Minibinder variants against a Streptomyces nuclear transport factor 2 family protein

Target sequence: ARLNGDDALANRALTDASATAAVSGDVSNALSKVFSYAPEDPGVTARDADELLAGRAREQYRQLFGQIQQRVVSQELTLTTHVVRAGVVRLDGDDATLLVLLDQVTERKGEDPASVGAQLSVTAEKQDGQWRITDLKSR

Starting binder sequence: MQEFFMPFKFLLKAMAEYEARKKGGTVKNFNPTVEPTEDGKTVIIKLEFILKVGDKEEPMDLKLQNQ

In silico complex, binder last:
């Protein structure tokens, strides 16, 4: 095994498939839950967000959600978010960075659905045995 | 100055497009931003865009607030 001075081997994303799958799964689940809304019950998403996000991501989400919730209801707008692909770029102890591709669909009654693909850099941290998203950046 | 989460940007664009359609127009140059309120306890989301109605284009700035 190559260990000395090789940053690739320090990065567990290349050497630990089980840990890589765990963070990828937790992050994909979090993104799907926190970025999908329906007019009838946006409050469920807020509770999920408190469990699935941490740090800067949780603070920003809490600040934004109320303003968004009111408009989702008044415009009868549904957002569905699916993770198309989540690649773990770096996994180092309890810290991870991922590149994620999303597909999002918006819908209103009486209108054709609209969709978009999106690409994010995701920072995650393992806390209490669970990976939580701490930061998100657009690409 | 703060970037929005990208997944919110698509949702916010859909909201701006709804308002533009009510005015008979479409959205160009969509750029959402976030600013803190004067008391710093909440934020204001601003939906900046160009409203195009036929040949006419004008800047728009819609504010989202939850009271």
């Amino acid at each position: 095994a190559r260990l000395n001075g090789d940053d690739a081997l320090a990065n567990r994303a290349l050497t630990d498939a089980s840990a890589t799958a765990a963070v990828s799964g937790d992050v994909s689940n979090a993104l799907s839950k926190v970025f999908s809304y329906a007019p009838e019950d946006p409050g469920v998403t807020a509770r999920d967000a408190d469990e699935l996000l941490a740090g800067r991501a949780r603070e920003q989400y809490r600040q934004l959600f109320g303003q968004i919730q009111q408009r989702v209801v008044s415009q009868e707008l549904t957002l569905t978010t699916h993770v198309v692909r989540a690649g773990v770029v770096r996994l180092d102890g309890d810290d991870a960075t991922l590149l994620v591709l999303l597909d999002q669909v918006t819908e209103r009654k009486g209108e054709d659905p609209a969709s978009v693909g999106a690409q994010l850099s995701v920072t995650a941290e393992k806390q209490d045995g669970q990976w939580r998203i701490t930061d998100l950046k657009s690409r | 100055m703060q970037e929005f989460f990208m997944p919110f940007k698509f949702l916010l664009k859909a909201m701006a497009e709804y308002e533009a359609r009510k005015k008979g127009g479409t959205v160009k140059n969509f750029n959402p931003t976030v600013e803190p309120t004067e008391d710093g306890k909440t934020v204001i989301i601003k939906l900046e865009f160009i409203l195009k109605v036929g040949d006419k284009e004008e800047p728009m700035d819609l504010k989202l607030q939850n009271q």

All structures and binding outcomes here were predicted by computation; none was measured.

1. Grafting F5R+L11F+R21Y+V43T onto the starting sequence loosened its predicted grip. Binder Leu11 had rested against target Tyr37, Leu77 and Leu79, and binder Arg21 had paired with target Glu111. Crowding and a lost salt bridge were plausible causes, but the variant could not be placed reliably.

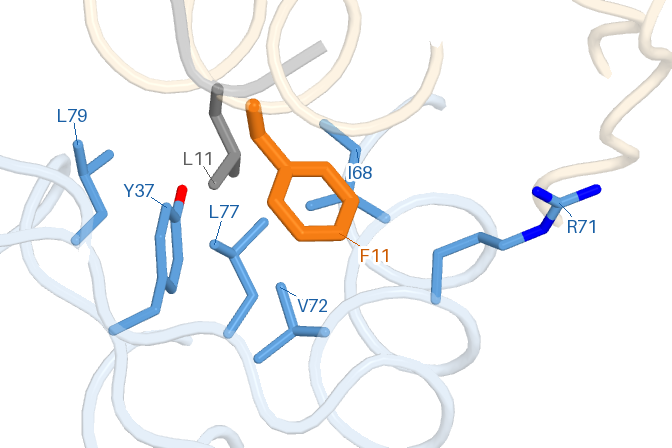
L11F overlaid on the earlier pose near target Tyr37, Leu77 and Leu79, with the old side chain gray, the new orange and target residues blue. Dashes in these pictures mark polar contacts in a single prediction; the text goes by what most predictions agree on, which may be fewer bonds.

2. Carrying L12D+Q67I, the modelled complex appeared far less stable than the parent's. Binder Leu12 and Gln67 had only grazed target Ile68 and Gln70, respectively. No dependable pose emerged, though a charge beside that nonpolar isoleucine may have been costly.

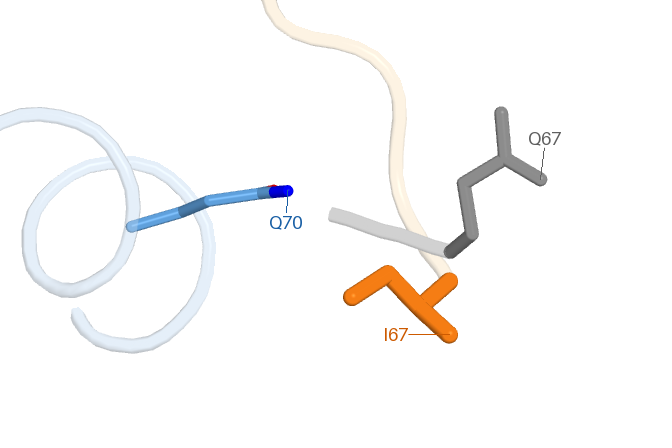
Q67I overlaid on the earlier pose beside target Gln70.

3. For F10P+Q65E, predicted binding was up, and this variant became the parent sequence. Binder Phe10 had spread across target Gln104 to Thr106 and Ala114 to Val116; proline kept only Gln104 and Val116. Binder Glu65 remained peripheral, while binder Pro7 reached target Leu136 and the binder's Gly40 backbone bonded to target Gln63. The smaller ring may have let the helix seat better.

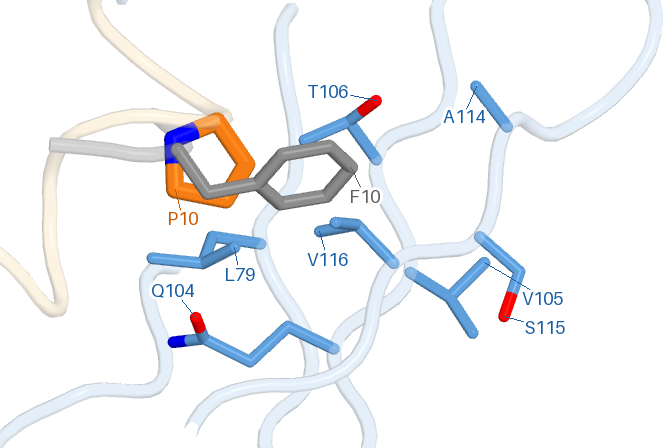
F10P beside target Gln104, Thr106 and Val116.

4. Adding L11Q+V43Q+E65Y+N66T to the parent sequence greatly loosened its predicted grip. Binder Gln11 stayed against target Leu77 and Leu79, probably burying a polar amide where leucine had suited the surroundings. Binder Gln43 traded packing against target Gln63 and Leu64 for a hydrogen bond to Gln60.

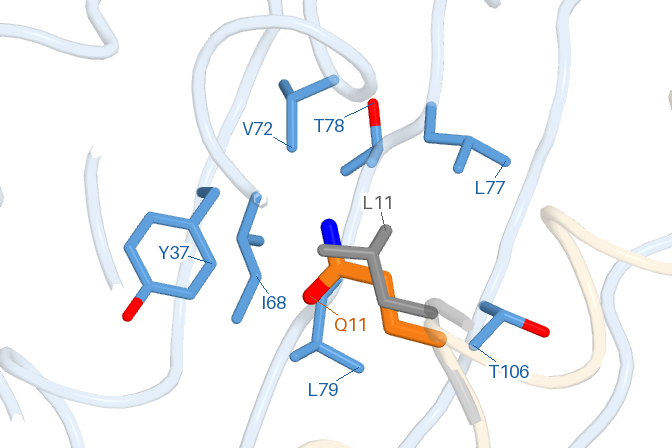
L11Q among target Tyr37, Leu77 and Leu79.

5. With I45V+L64Y, the modelled complex appeared about as stable as the parent's, and neither substitution was kept. Binder positions 45 and 64 still met target Gln67 and Arg71, respectively, suggesting some latitude in side-chain size.

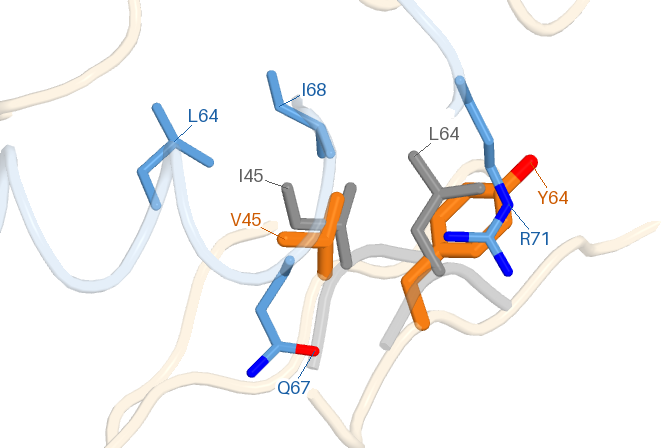
I45V+L64Y near target Gln67 and Arg71.

6. The prediction for L11A+A14L+V43Y+I45P was weaker binding. Binder Ala11 kept target Leu79 but lost Val72 and Leu77, and binder position 43 lost its backbone bond to target Gln67. Binder Leu14 added contact with target Thr106 and Glu107, apparently without compensating.

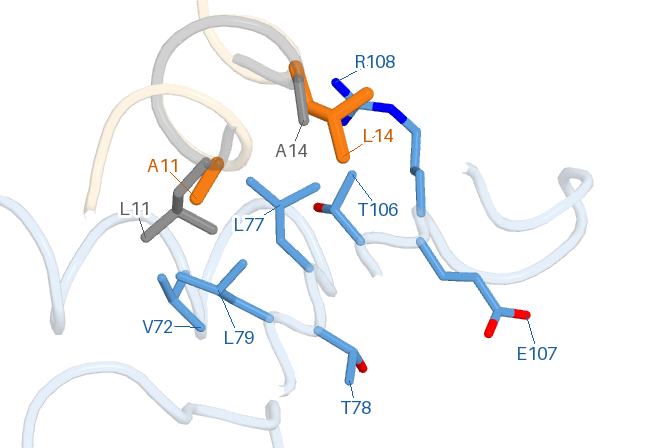
L11A+A14L near target Leu77, Leu79 and Thr106.

7. Grafting on F8A+L11I+L12H+V43A sharply weakened the predicted grip. The variant had no trustworthy pose. Binder Phe8 had lain against target Phe35 and Leu64, so alanine may have emptied a hydrophobic site, although the other substitutions could have contributed.

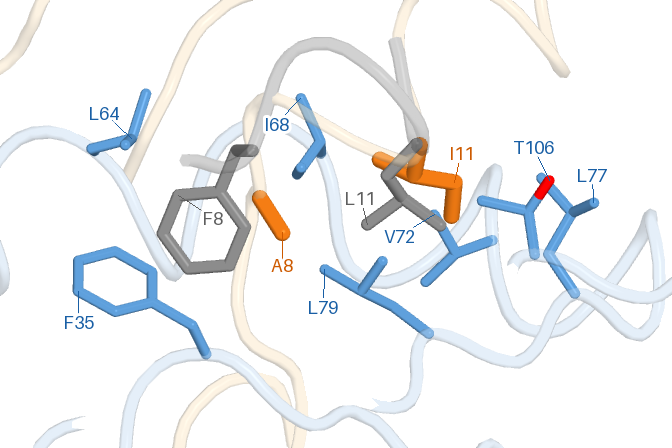
F8A+L11I overlaid on the earlier pose near target Phe35, Leu64 and Leu79.

8. Carrying E3L+P7W+E19D+L64Q, the modelled complex appeared far less stable. Binder Trp7 reached target Leu53, Ala57 and Tyr61, abandoning proline's contact with Leu120 and backbone bond to Gln104. Binder Phe8 left target Phe35, and binder Leu3 lost target Lys137 and Ser138. The bulky indole probably displaced the helix, despite a new salt bridge from binder Asp19 to target Arg71.

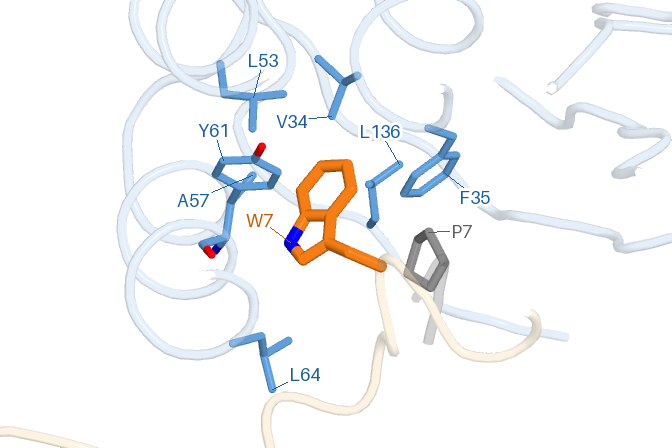
P7W near target Phe35, Leu53 and Tyr61, with the old binder overlaid on the new pose.

9. For P7L+Y18D+I44L+N66E, predicted binding was down. Binder Leu7 retained target Phe35 and Leu120, and binder Asp18 gained a salt bridge to target Arg108. However, binder Leu11 lost target Val72 and binder Val43 lost its bond to target Gln67, suggesting a poorer overall fit.

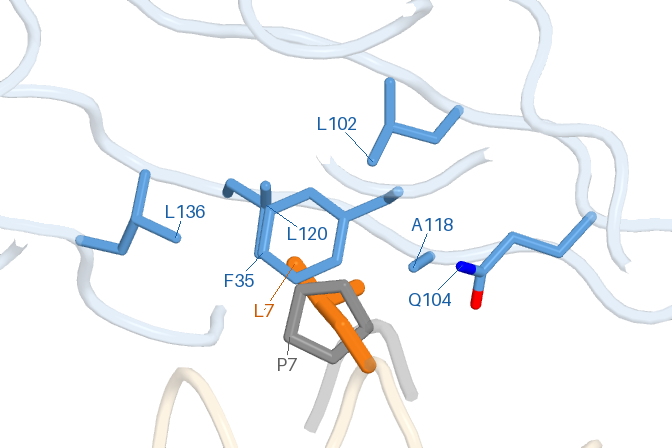
P7L beside target Phe35, Leu102 and Leu120.

10. Adding F5N+K41L left the predicted grip essentially unchanged, and the parent sequence stayed. Binder position 5 moved from target Leu64 to Lys137 and Ser138, which binder Glu3 relinquished, so gains and losses may have cancelled. Binder position 41 still only brushed target Gln63.

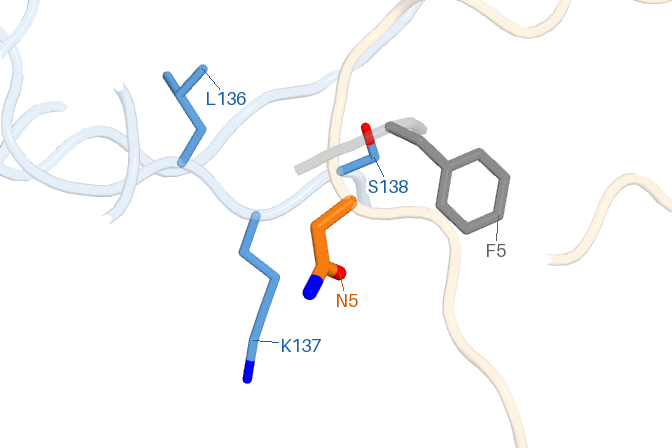
F5N near target Lys137 and Ser138, with the old binder overlaid on the new pose.

11. With E3G+F8R, the computed complex looked far less stable. Binder Arg8 hydrogen-bonded to target Tyr37 but sat among Phe35, Tyr61, Leu64 and Ile68, where burying a charge was probably expensive. Binder Gly3 also gave up target Lys137 and Ser138.

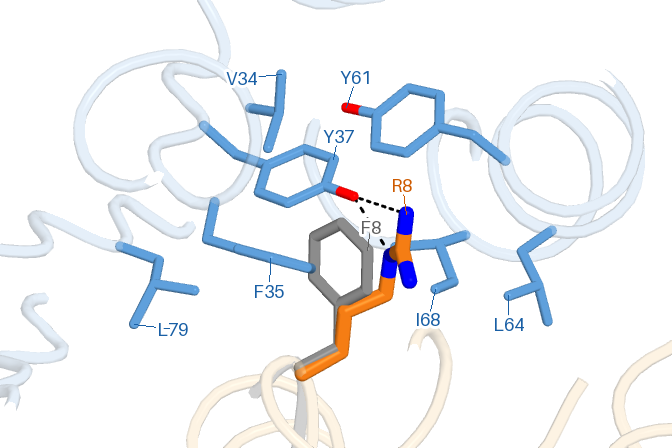
F8R among target Phe35, Tyr37, Tyr61 and Leu64.

12. The prediction for E3D was stronger binding, and the substitution was carried forward. Binder Asp3 stayed against target Lys137 but lost glutamate's hydrogen bond to the target Ser138 backbone. The gain belonged to this substitution alone, yet the contacts did not explain it.

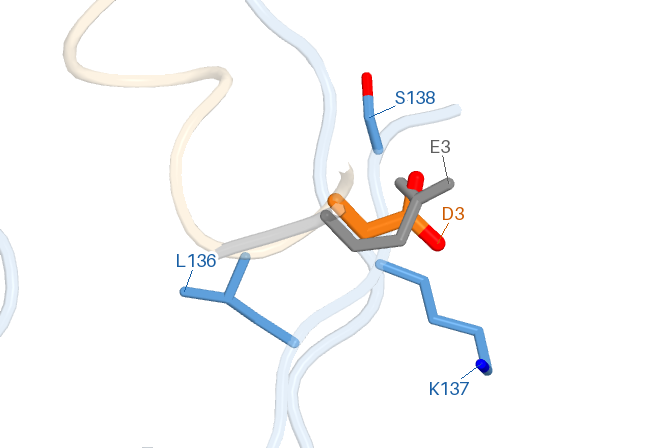
E3D beside target Lys137 and Ser138.

13. Grafting M15Q+V43I+I45A+E65D onto the new parent sequence greatly loosened its predicted grip. Binder Met15 had covered target Arg71, Gln75 and Leu77, whereas glutamine met only Val72. Binder Ala45 lost isoleucine's packing against target Gln67. Reduced nonpolar coverage was a possible cause.

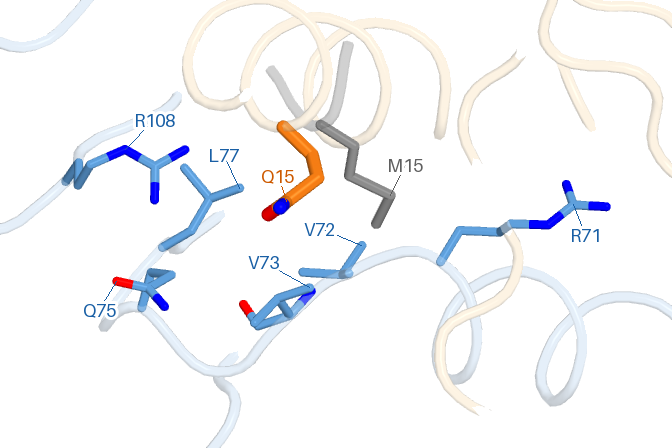
M15Q near target Arg71, Val72, Gln75 and Leu77.

14. Carrying A14F+M15T+T42L+Q67N, the modelled complex appeared less stable. Binder Phe14 reached target Thr106 but lost alanine's backbone bond to Arg108, perhaps because the ring held the helix away. Binder Thr15 replaced methionine's packing with a hydrogen bond to target Gln75, and binder Leu42 lost threonine's bond to target Gln63.

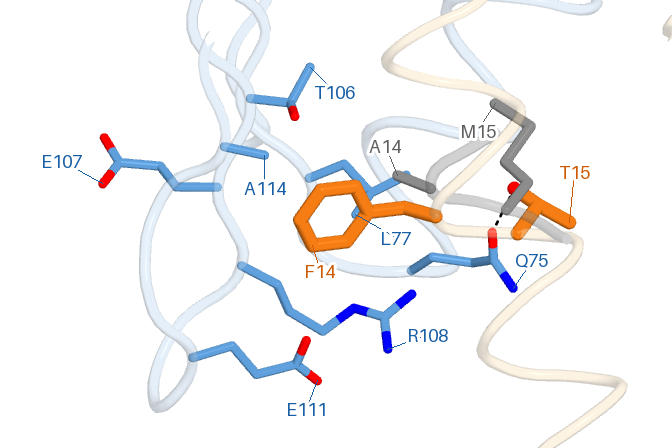
A14F+M15T near target Gln75, Thr106 and Arg108.

15. For F4M+F5L+M15I+E65Q, predicted binding was up, and all four entered the parent sequence. Binder Met4 kept phenylalanine's contacts with target Phe35, Ala57, Gln60, Tyr61 and Leu136 and added Leu64, which binder Met1 and Leu5 also touched. Binder Ile15 held target Arg71 and Gln75, while binder Gln65 lost a backbone bond to that arginine. Aliphatic side chains may have fitted better than the rings, but no substitution was tested alone.

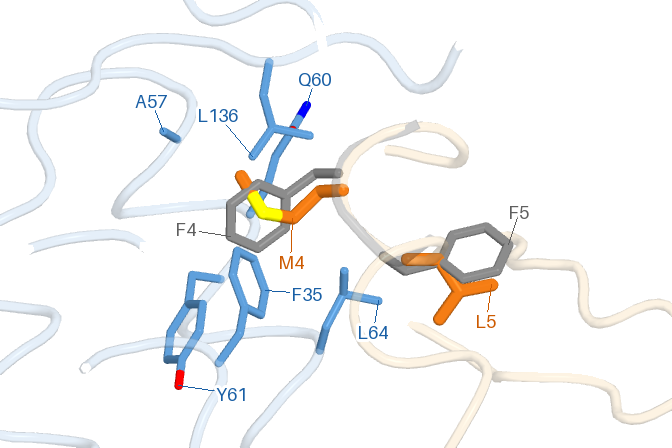
F4M+F5L near target Phe35, Tyr61 and Leu64.

16. Adding A14F+I15Y+R21K+I45M loosened the predicted grip. Binder Phe14 again lacked the backbone bond to target Arg108, and binder Met45 lost target Leu64. Binder Lys21 kept arginine's charge but not its salt bridge to target Glu111, possibly for lack of reach.

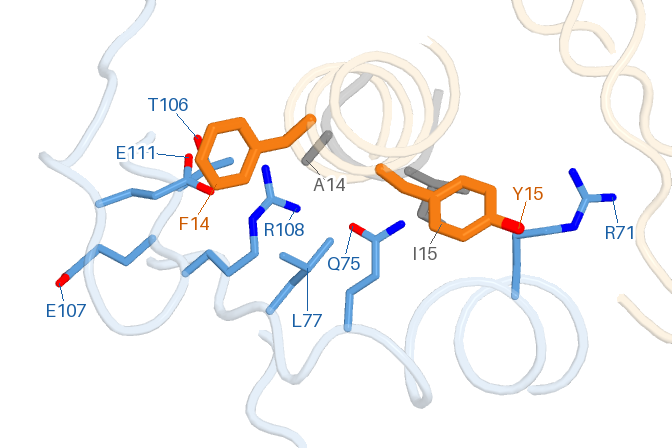
A14F+I15Y near target Arg71, Leu77 and Arg108.

17. With M1R+L5D+E19F+L64K, the modelled complex appeared far less stable, and its geometry was uncertain. Binder Met1 and Leu5 had covered target Leu64, a poor partner for charges. Binder Phe19 could not keep glutamate's salt bridge to target Arg71, and binder Lys64 may have repelled that arginine.

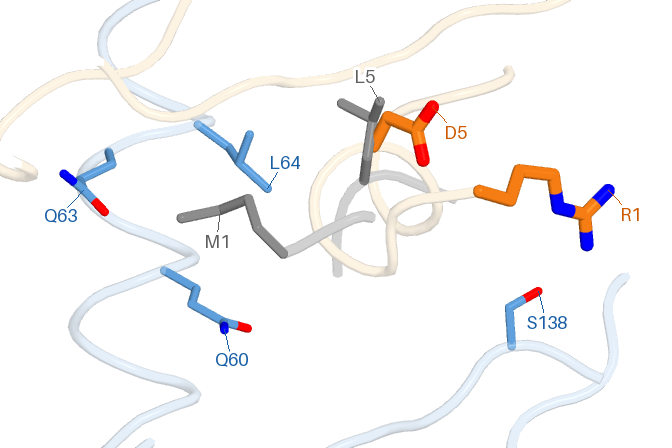
M1R+L5D overlaid on the earlier pose near target Gln60, Gln63 and Leu64.

Variant 15 was the best overall, with far better predicted binding than the start. It carried E3D+F4M+F5L+F10P+M15I, position 65 having returned to glutamine.

Final binder sequence: MQDMLMPFKPLLKAIAEYEARKKGGTVKNFNPTVEPTEDGKTVIIKLEFILKVGDKEEPMDLKLQNQ

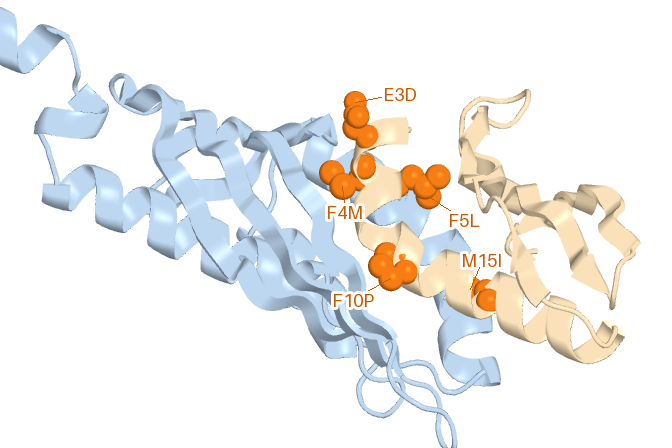
The final complex, with the target pale blue, the binder pale orange and side chains that differ from the start as orange spheres.

The predictions favored a binder helix with a nonpolar face of well-matched sizes. Binder Met4, Pro7 and Phe8 surrounded target Phe35, binder Pro10 met target Val116, binder Leu11 covered target Val72, Leu77 and Leu79, and binder Ile15 lay along target Arg71 and Gln75. A small residue at binder position 14 fared best beside target Arg108. On the binder's strand, Val43 and a branched aliphatic residue at 45 suited the target helix around Gln63 to Ile68. Charges were favored at the edges: binder Asp3, Glu19 and Arg21 beside target Lys137, Arg71 and Glu111, respectively.

The predictions disfavored larger residues at binder positions 7 and 14, alanine or arginine at 8, polar residues at 15, and every replacement tried at 11 and 43. Those substitutions always came with others, so each warning remained an inference.